The target is an iron-sulfur cluster carrier protein: MVNKGQIEEVLSKIVDPEIGLPITEMKLVDKIDINEKGEVSIEFHLTAPFCPPIFALHIAEEIKKNVSGIEGVKDVKVTLKGHYMAEAINKMVNKKK

The starting binder is an antibody Fv: VH: QVQLQESGPGLVKPSETLSLTCTVSGFSIRSYSLHWVRQAPGKGLEWLGVILSSGRTYYNTPFTSRLTISVDTSKNQFSLKLSSVTAADTAVYYCARGRNGIIEHWGQGTLVTVSS VL: EIVLTQSPDFQSVTPKEKVTITCRASQSIGIYLHWYQQKPDQSPKLLIKHATTLESGIPSRFSGSGSGTDFTLTINSLEAEDAATYYCQQYFDFPFTFGQGTKLEIK

Backbone model:
Amino acid sequence: MVNKGQIEEVLSKIVDPEIGLPITEMKLVDKIDINEKGEVSIEFHLTAPFCPPIFALHIAEEIKKNVSGIEGVKDVKVTLKGHYMAEAINKMVNKKK
Amino acid sequence: QVQLQESGPGLVKPSETLSLTCTVSGFSIRSYSLHWVRQAPGKGLEWLGVILSSGRTYYNTPFTSRLTISVDTSKNQFSLKLSSVTAADTAVYYCARGRNGIIEHWGQGTLVTVSS
Amino acid sequence: EIVLTQSPDFQSVTPKEKVTITCRASQSIGIYLHWYQQKPDQSPKLLIKHATTLESGIPSRFSGSGSGTDFTLTINSLEAEDAATYYCQQYFDFPFTFGQGTKLEIK
Repeated sequence: MVNKGQIEEVLSKIVDPEIGLPITEMKLVDKIDINEKGEVSIEFHLTAPFCPPIFALHIAEEIKKNVSGIEGVKDVKVTLKGHYMAEAINKMVNKKK
Repeated sequence: QVQLQESGPGLVKPSETLSLTCTVSGFSIRSYSLHWVRQAPGKGLEWLGVILSSGRTYYNTPFTSRLTISVDTSKNQFSLKLSSVTAADTAVYYCARGRNGIIEHWGQGTLVTVSS
Repeated sequence: EIVLTQSPDFQSVTPKEKVTITCRASQSIGIYLHWYQQKPDQSPKLLIKHATTLESGIPSRFSGSGSGTDFTLTINSLEAEDAATYYCQQYFDFPFTFGQGTKLEIK
């Protein structure tokens, strides 16, 4: 069964493309929820609400990709909060494949 | 008191490499994006490229084969090298710092003339 | 590459009048546009960030508006010191690009 510690370890390897520090060290991850079905929900923010959308999308996609790769994870929902393009980015990153 | 100051030769011969240094003070060079912008005499601003705090670079399309932007954190400096210059590269060159896509402090600019 | 087209290229203006400068993007860029002022023999100076936000220390006679493809810089009571060239710049995607500039001169 996937646990919060496994998810936090994966998130600690994702770096901000501008700053180059792990997003966990930058305290950008706000919420991690896991249910009994292996469905994971992750909320995060960025340091500025108007930062370039390509950086915001990069981080959102890296979270989705890397957390989805954890054994026992069935689905991942990634939610960017407080960014001007949050709605569009969340729609893009959470699109079913 | 954030300051950026361009330095380097004011005259460069065609086909050679234009090399400029920006010396900064009042901030940690590691914490910002570092840009080069130029302006040909009587013309508009042209963005050349950026080096991000992560070390990642982005160059404007016409310059991708000729431009290198690099950082020397021990000297609080970053630099521009532009190879194979022609008279079209004659311009005032500005260094600038930014963050989150906002370029908010500029150097005074330095004129580089490409001439025989 | 995102192209920014400013209008007009040049305008001769009278003090105390309202001046409007436009910038049009070749694709939608949301609010990801800045305005700069450049006086003769000086470095560019940031006036307005993300389309509408006045930079600290900039007089309130300057304002920005627009989103998507059409943006406007307004000077609501021109002063002599506002004679300069004005540039829009997008930061939606790399490479960052500038408009060609709008030069304002005093009549």

The site is mostly loop. VH meets the target's P17, E18 and I19, largely through backbone hydrogen bonds, and reaches A48, C51 and the helical F55. VL covers a hydrophobic patch comprising the target's F50, P52, P53, F55, Y84 and M85.

Numbering is sequential along each chain; binder residues carry VH or VL, and unprefixed residues are the target's. The structures and the direction of every binding change are computed, with no measurement to confirm them.

## VH G101Y

VH G101, in CDR-H3, only grazes P52. With tyrosine here, the mutant is predicted to bind far more weakly than the start, which remains the baseline. The tyrosine hydrogen-bonds to E18 and lies against A48, C51, P52 and F55, but the hydrogen bonds from VH N100 to E18 and from VL Y91 to F50 disappear. The ring probably makes room by displacing its neighbors.

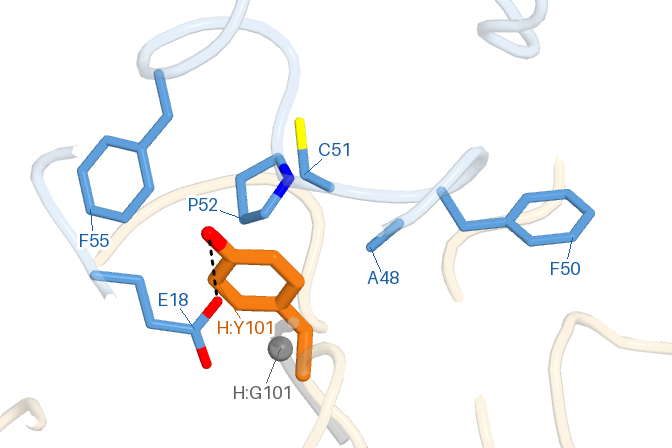
VH G101Y, with the old residue gray, the new one orange, and target E18, A48, F50, C51, P52 and F55 blue. Only one of the repeated predictions is pictured each time, with dashes for its possible hydrogen bonds; some don't hold up in repeat predictions, and the text doesn't count them.

## VH S31G

VH S31, in CDR-H1, has no persistent target contact. Glycine is computed to be favorable and enters the baseline. It merely brushes E18 and I19, but VH S33 now hydrogen-bonds to E18, and VH S54 pairs backbone to backbone with P17. The benefit looks indirect, with glycine perhaps letting the loop settle closer.

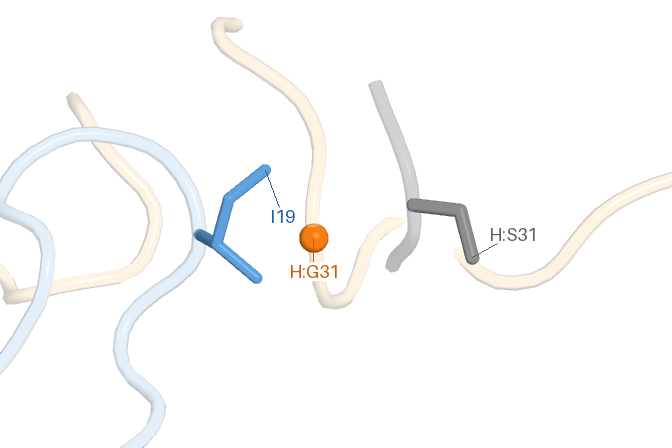
VH S31G beside target I19.

## VH S33R

Arginine replaces VH S33, the CDR-H1 serine that touches and hydrogen-bonds to E18. Predicted binding is far worse, and serine stays. The arginine cannot be placed reliably, so its contacts are unknown. Although its charge complements glutamate, it may simply be too long for the space.

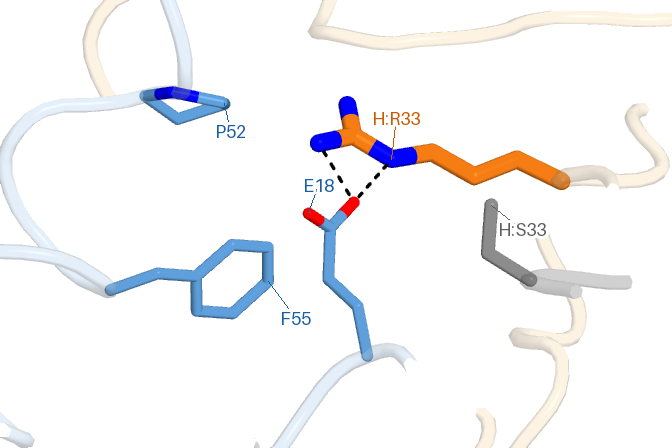
VH S33R with target E18, P52 and F55.

## VL F92L

VL F92, in CDR-L3, rests against P53 and M85. The leucine mutant is predicted to bind about as well as the baseline and is not carried forward. It keeps P53 and loses M85, suggesting that the reach to the methionine adds little.

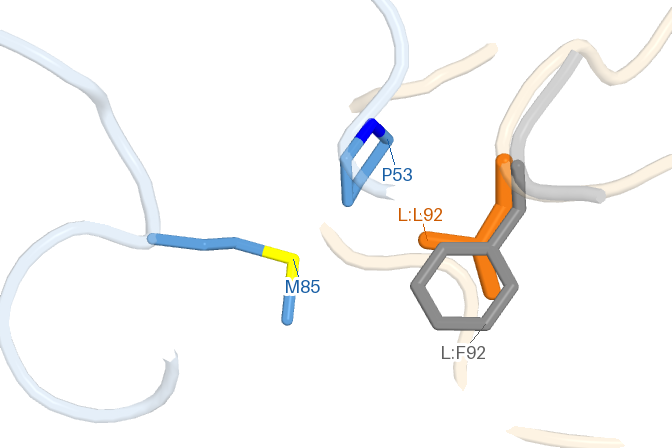
VL F92L with target P53 and M85.

## VH L52M

In CDR-H2, VH L52 lies against P17, E18 and F55. Methionine leaves predicted binding essentially unchanged, so leucine is retained. The partners are the same, presumably because a flexible hydrophobic chain of similar size can fill the same space.

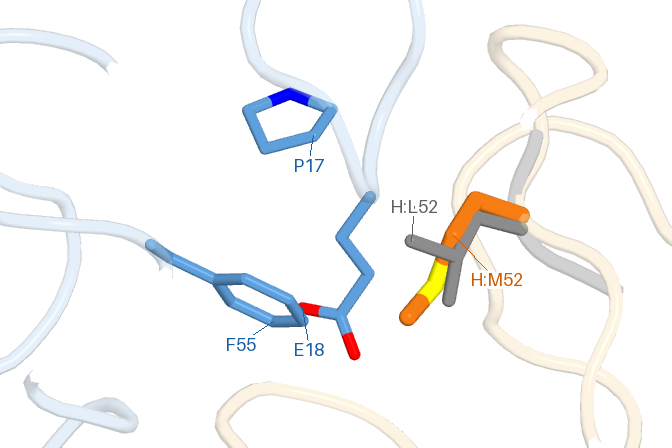
VH L52M with target P17, E18 and F55.

## VH G31V

Valine takes the place of VH G31, which lightly touches E18 and I19. The mutation is computed to be unfavorable and is dropped. Valine just skims I19, while VH S33 lets go of E18 and VH L52 leaves P17. A branched side chain probably prevents the loop arrangement that glycine allows.

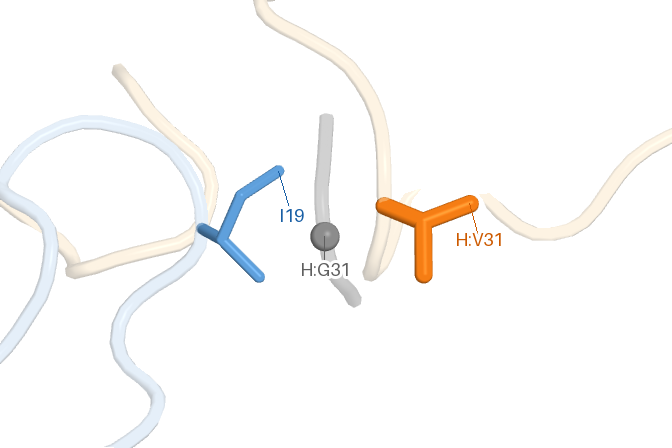
VH G31V beside target I19.

## VH S53R

VH S53, in CDR-H2, contacts I19 and hydrogen-bonds backbone to backbone with E18. The arginine mutant is predicted to bind more weakly, leaving the baseline as it is. Both interactions survive, and VH S54 and VH R56 even gain contacts, but VH S33 loses E18 and VH L52 loses P17. The added bulk may shift how VH sits on this target loop.

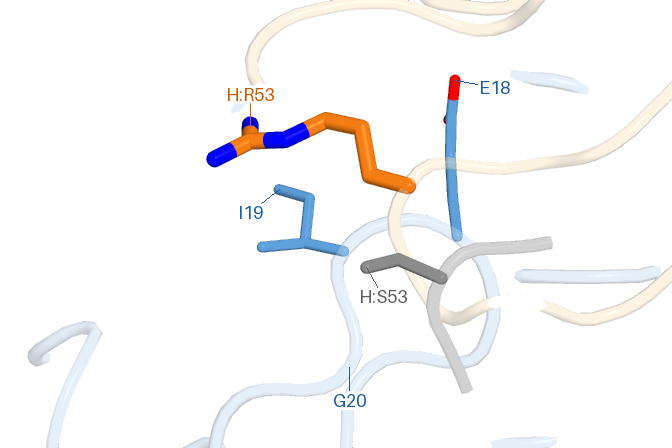
VH S53R with target E18, I19 and G20.

## VH N100L

VH N100, in CDR-H3, hydrogen-bonds to T47, touches A48 and C51, and bonds to E18 through its backbone. With leucine, the Fv is predicted to bind worse, so asparagine stays. The backbone bond remains, but the side chain trades its partners for F50, and VL Y91 loses its hydrogen bond to the F50 backbone. A compact polar amide seems to suit this spot better than a hydrocarbon.

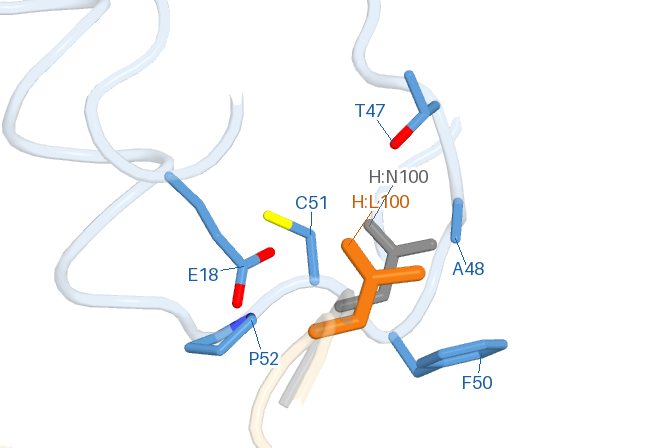
VH N100L with target E18, T47, A48, F50, C51 and P52.

## VH R99I

Next door in CDR-H3, VH R99 leans on I19. Isoleucine is computed to be roughly neutral and is not adopted. It contacts E18 instead, which suggests an even exchange in which the positive charge matters little.

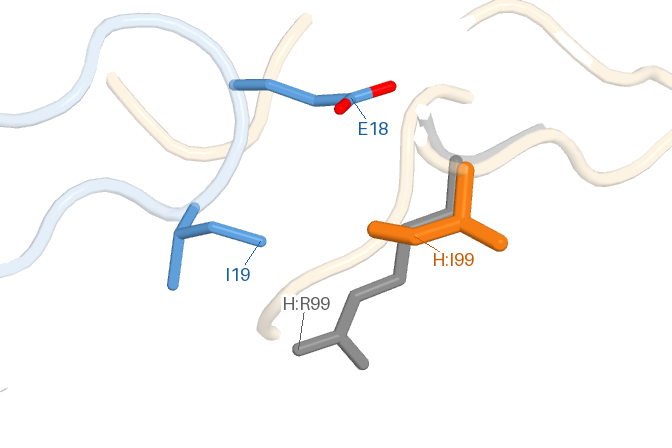
VH R99I with target E18 and I19.

## VH S53G

This mutation removes the side chain of VH S53, the residue touching I19 and bonded to the E18 backbone. The mutant is predicted to bind more tightly and becomes the baseline, with VH S31G retained. The backbone bond persists, while the I19 contact goes and VH L52 comes off E18. The contacts do not explain the gain; glycine may make the required backbone geometry easier to adopt.

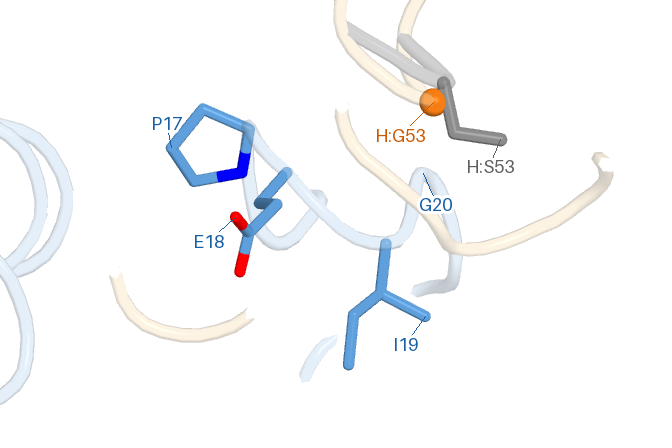
VH S53G with target P17, E18, I19 and G20.

## VH G31S + VH S54G + VH N100P

VH G31 brushes E18 and I19, VH S54 in CDR-H2 hydrogen-bonds to P17, and VH N100 engages E18, T47, A48 and C51. Changing them together is computed to be strongly unfavorable, and the baseline stands. None of the new residues has a dependable modelled position. Proline lacks a backbone NH and could break the bond to E18, but the mutant also removes a serine hydroxyl and reverses a favorable mutation, so the blame cannot be assigned.

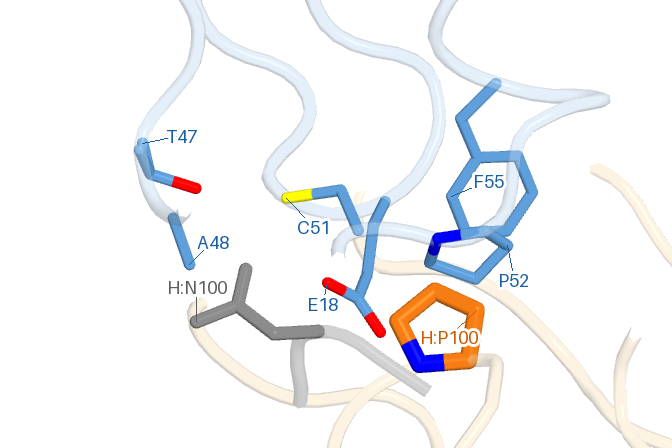
VH N100P laid onto the earlier design's pose, with target E18, T47, A48, C51, P52 and F55.

## VH L52I

VH L52, now touching P17 and F55, becomes its isomer isoleucine. This mutant is predicted to bind far more weakly and is set aside. It keeps both partners and adds E18, so the contacts offer no clear cause. Branching next to the backbone, which leucine and methionine both lack, may strain CDR-H2.

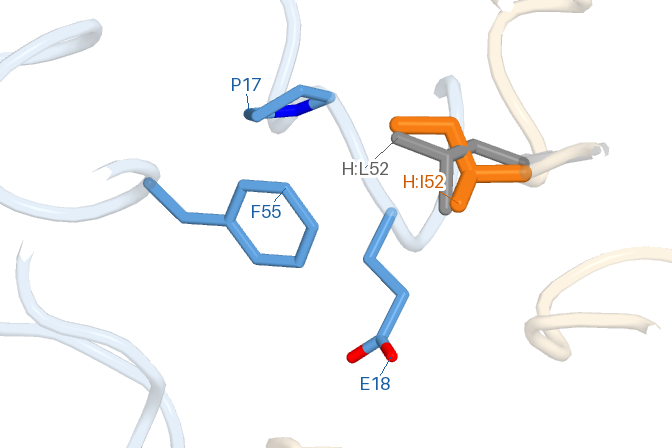
VH L52I with target P17, E18 and F55.

## VH R56K + VL Y91S + VL F96W

VL Y91, in CDR-L3, touches P52 and hydrogen-bonds to the F50 backbone. Neither VH R56 in CDR-H2 nor VL F96 in CDR-L3 has a lasting target contact. The combination is predicted to bind better, and all three mutations join the baseline.

VL W96 and VL Y32 now meet P52, VL S91 only grazes P52 and P53, and VH K56 stays unengaged. The bond to F50 is gone, as are the VH N100 contacts with T47 and A48. The larger indole may use room freed by the serine to cover P52, since aromatic faces suit proline rings, though no mutation here is tested alone.

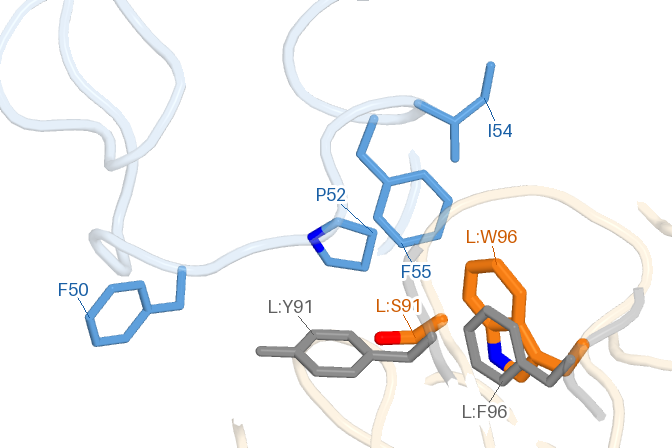
VL Y91S + VL F96W with target F50, P52, I54 and F55.

## VH S33H + VL I31L + VL F92L

VH S33 hydrogen-bonds to E18, VL I31 in CDR-L1 contacts F50 and Y84, and VL F92 covers P53 and M85. The triple mutant is predicted to bind far worse and is not kept. VH H33 touches E18 without a hydrogen bond, VH N100 also loses its bond to E18, and VL Y32 leaves P52. VL L31 keeps its partners, while VL L92 gives up M85. Since VL F92L was neutral on an earlier baseline, histidine is a plausible cause, but its effect is not isolated.

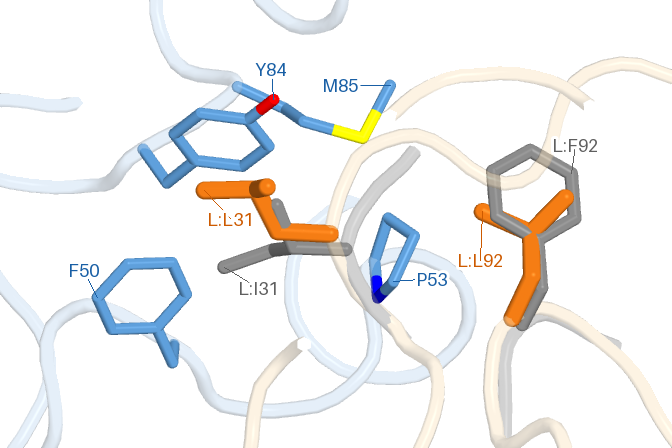
VL I31L + VL F92L with target F50, P53, Y84 and M85.

## VH L52H

Histidine replaces VH L52 against P17 and F55. The change is computed to be unfavorable, and leucine stays. Histidine keeps both contacts and adds E18, while VL W96 reaches F55. A rigid, polar ring probably fits between these hydrophobic partners less well than leucine or methionine.

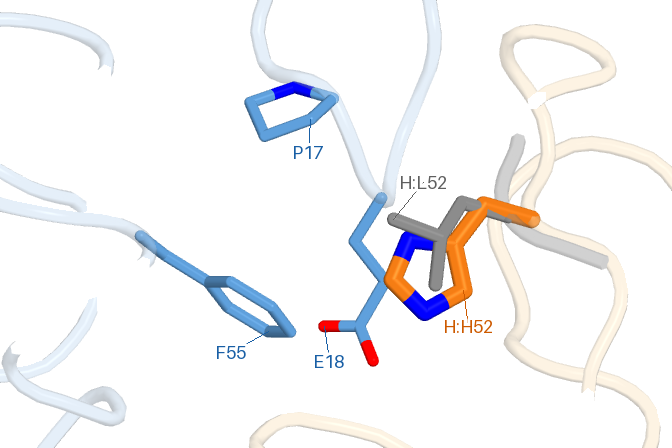
VH L52H with target P17, E18 and F55.

## What the predictions favor

The best design of the series carries VH S31G + VH S53G + VH R56K + VL Y91S + VL F96W. It has a confidently modelled interface and is predicted to bind far more tightly than the start.

Its sequence is: VH: QVQLQESGPGLVKPSETLSLTCTVSGFSIRGYSLHWVRQAPGKGLEWLGVILGSGKTYYNTPFTSRLTISVDTSKNQFSLKLSSVTAADTAVYYCARGRNGIIEHWGQGTLVTVSS VL: EIVLTQSPDFQSVTPKEKVTITCRASQSIGIYLHWYQQKPDQSPKLLIKHATTLESGIPSRFSGSGSGTDFTLTINSLEAEDAATYYCQQSFDFPWTFGQGTKLEIK

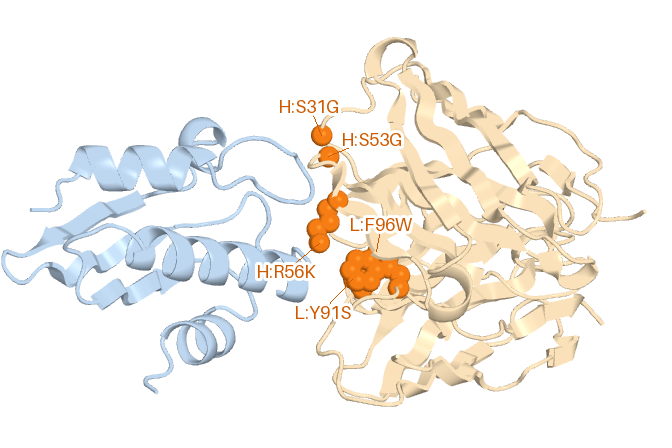
The whole final complex, with the target pale blue, the binder pale orange, and side chains that differ from the start as orange spheres.

Around the target's P17 and E18, the predictions favor small residues and well-placed hydrogen bonds: VH S33, VH S54 and the backbones of VH G53 and VH N100, with VH G31 apparently helping indirectly. Between P17 and F55, they favor leucine at VH position 52, with methionine tolerated.

Over the hydrophobic patch, the favored design uses aromatic and aliphatic side chains. VL Y32 spans F50, P52, P53, Y84 and M85 and hydrogen-bonds to the C51 backbone. VL I31 and VL H50 meet F50, VL F92 covers P53, where leucine also serves, VL F94 lies on I54 and F55, and VL W96 meets P52.

The predictions argue against bulk at VH positions 31, 33, 53 and 101, isoleucine or histidine at VH position 52, and leucine at VH position 100. Extra contacts alone are a poor guide here: every mutant seen to give up a hydrogen bond from VH S33 or VH N100 to E18 is predicted to bind more weakly, whatever it gains elsewhere.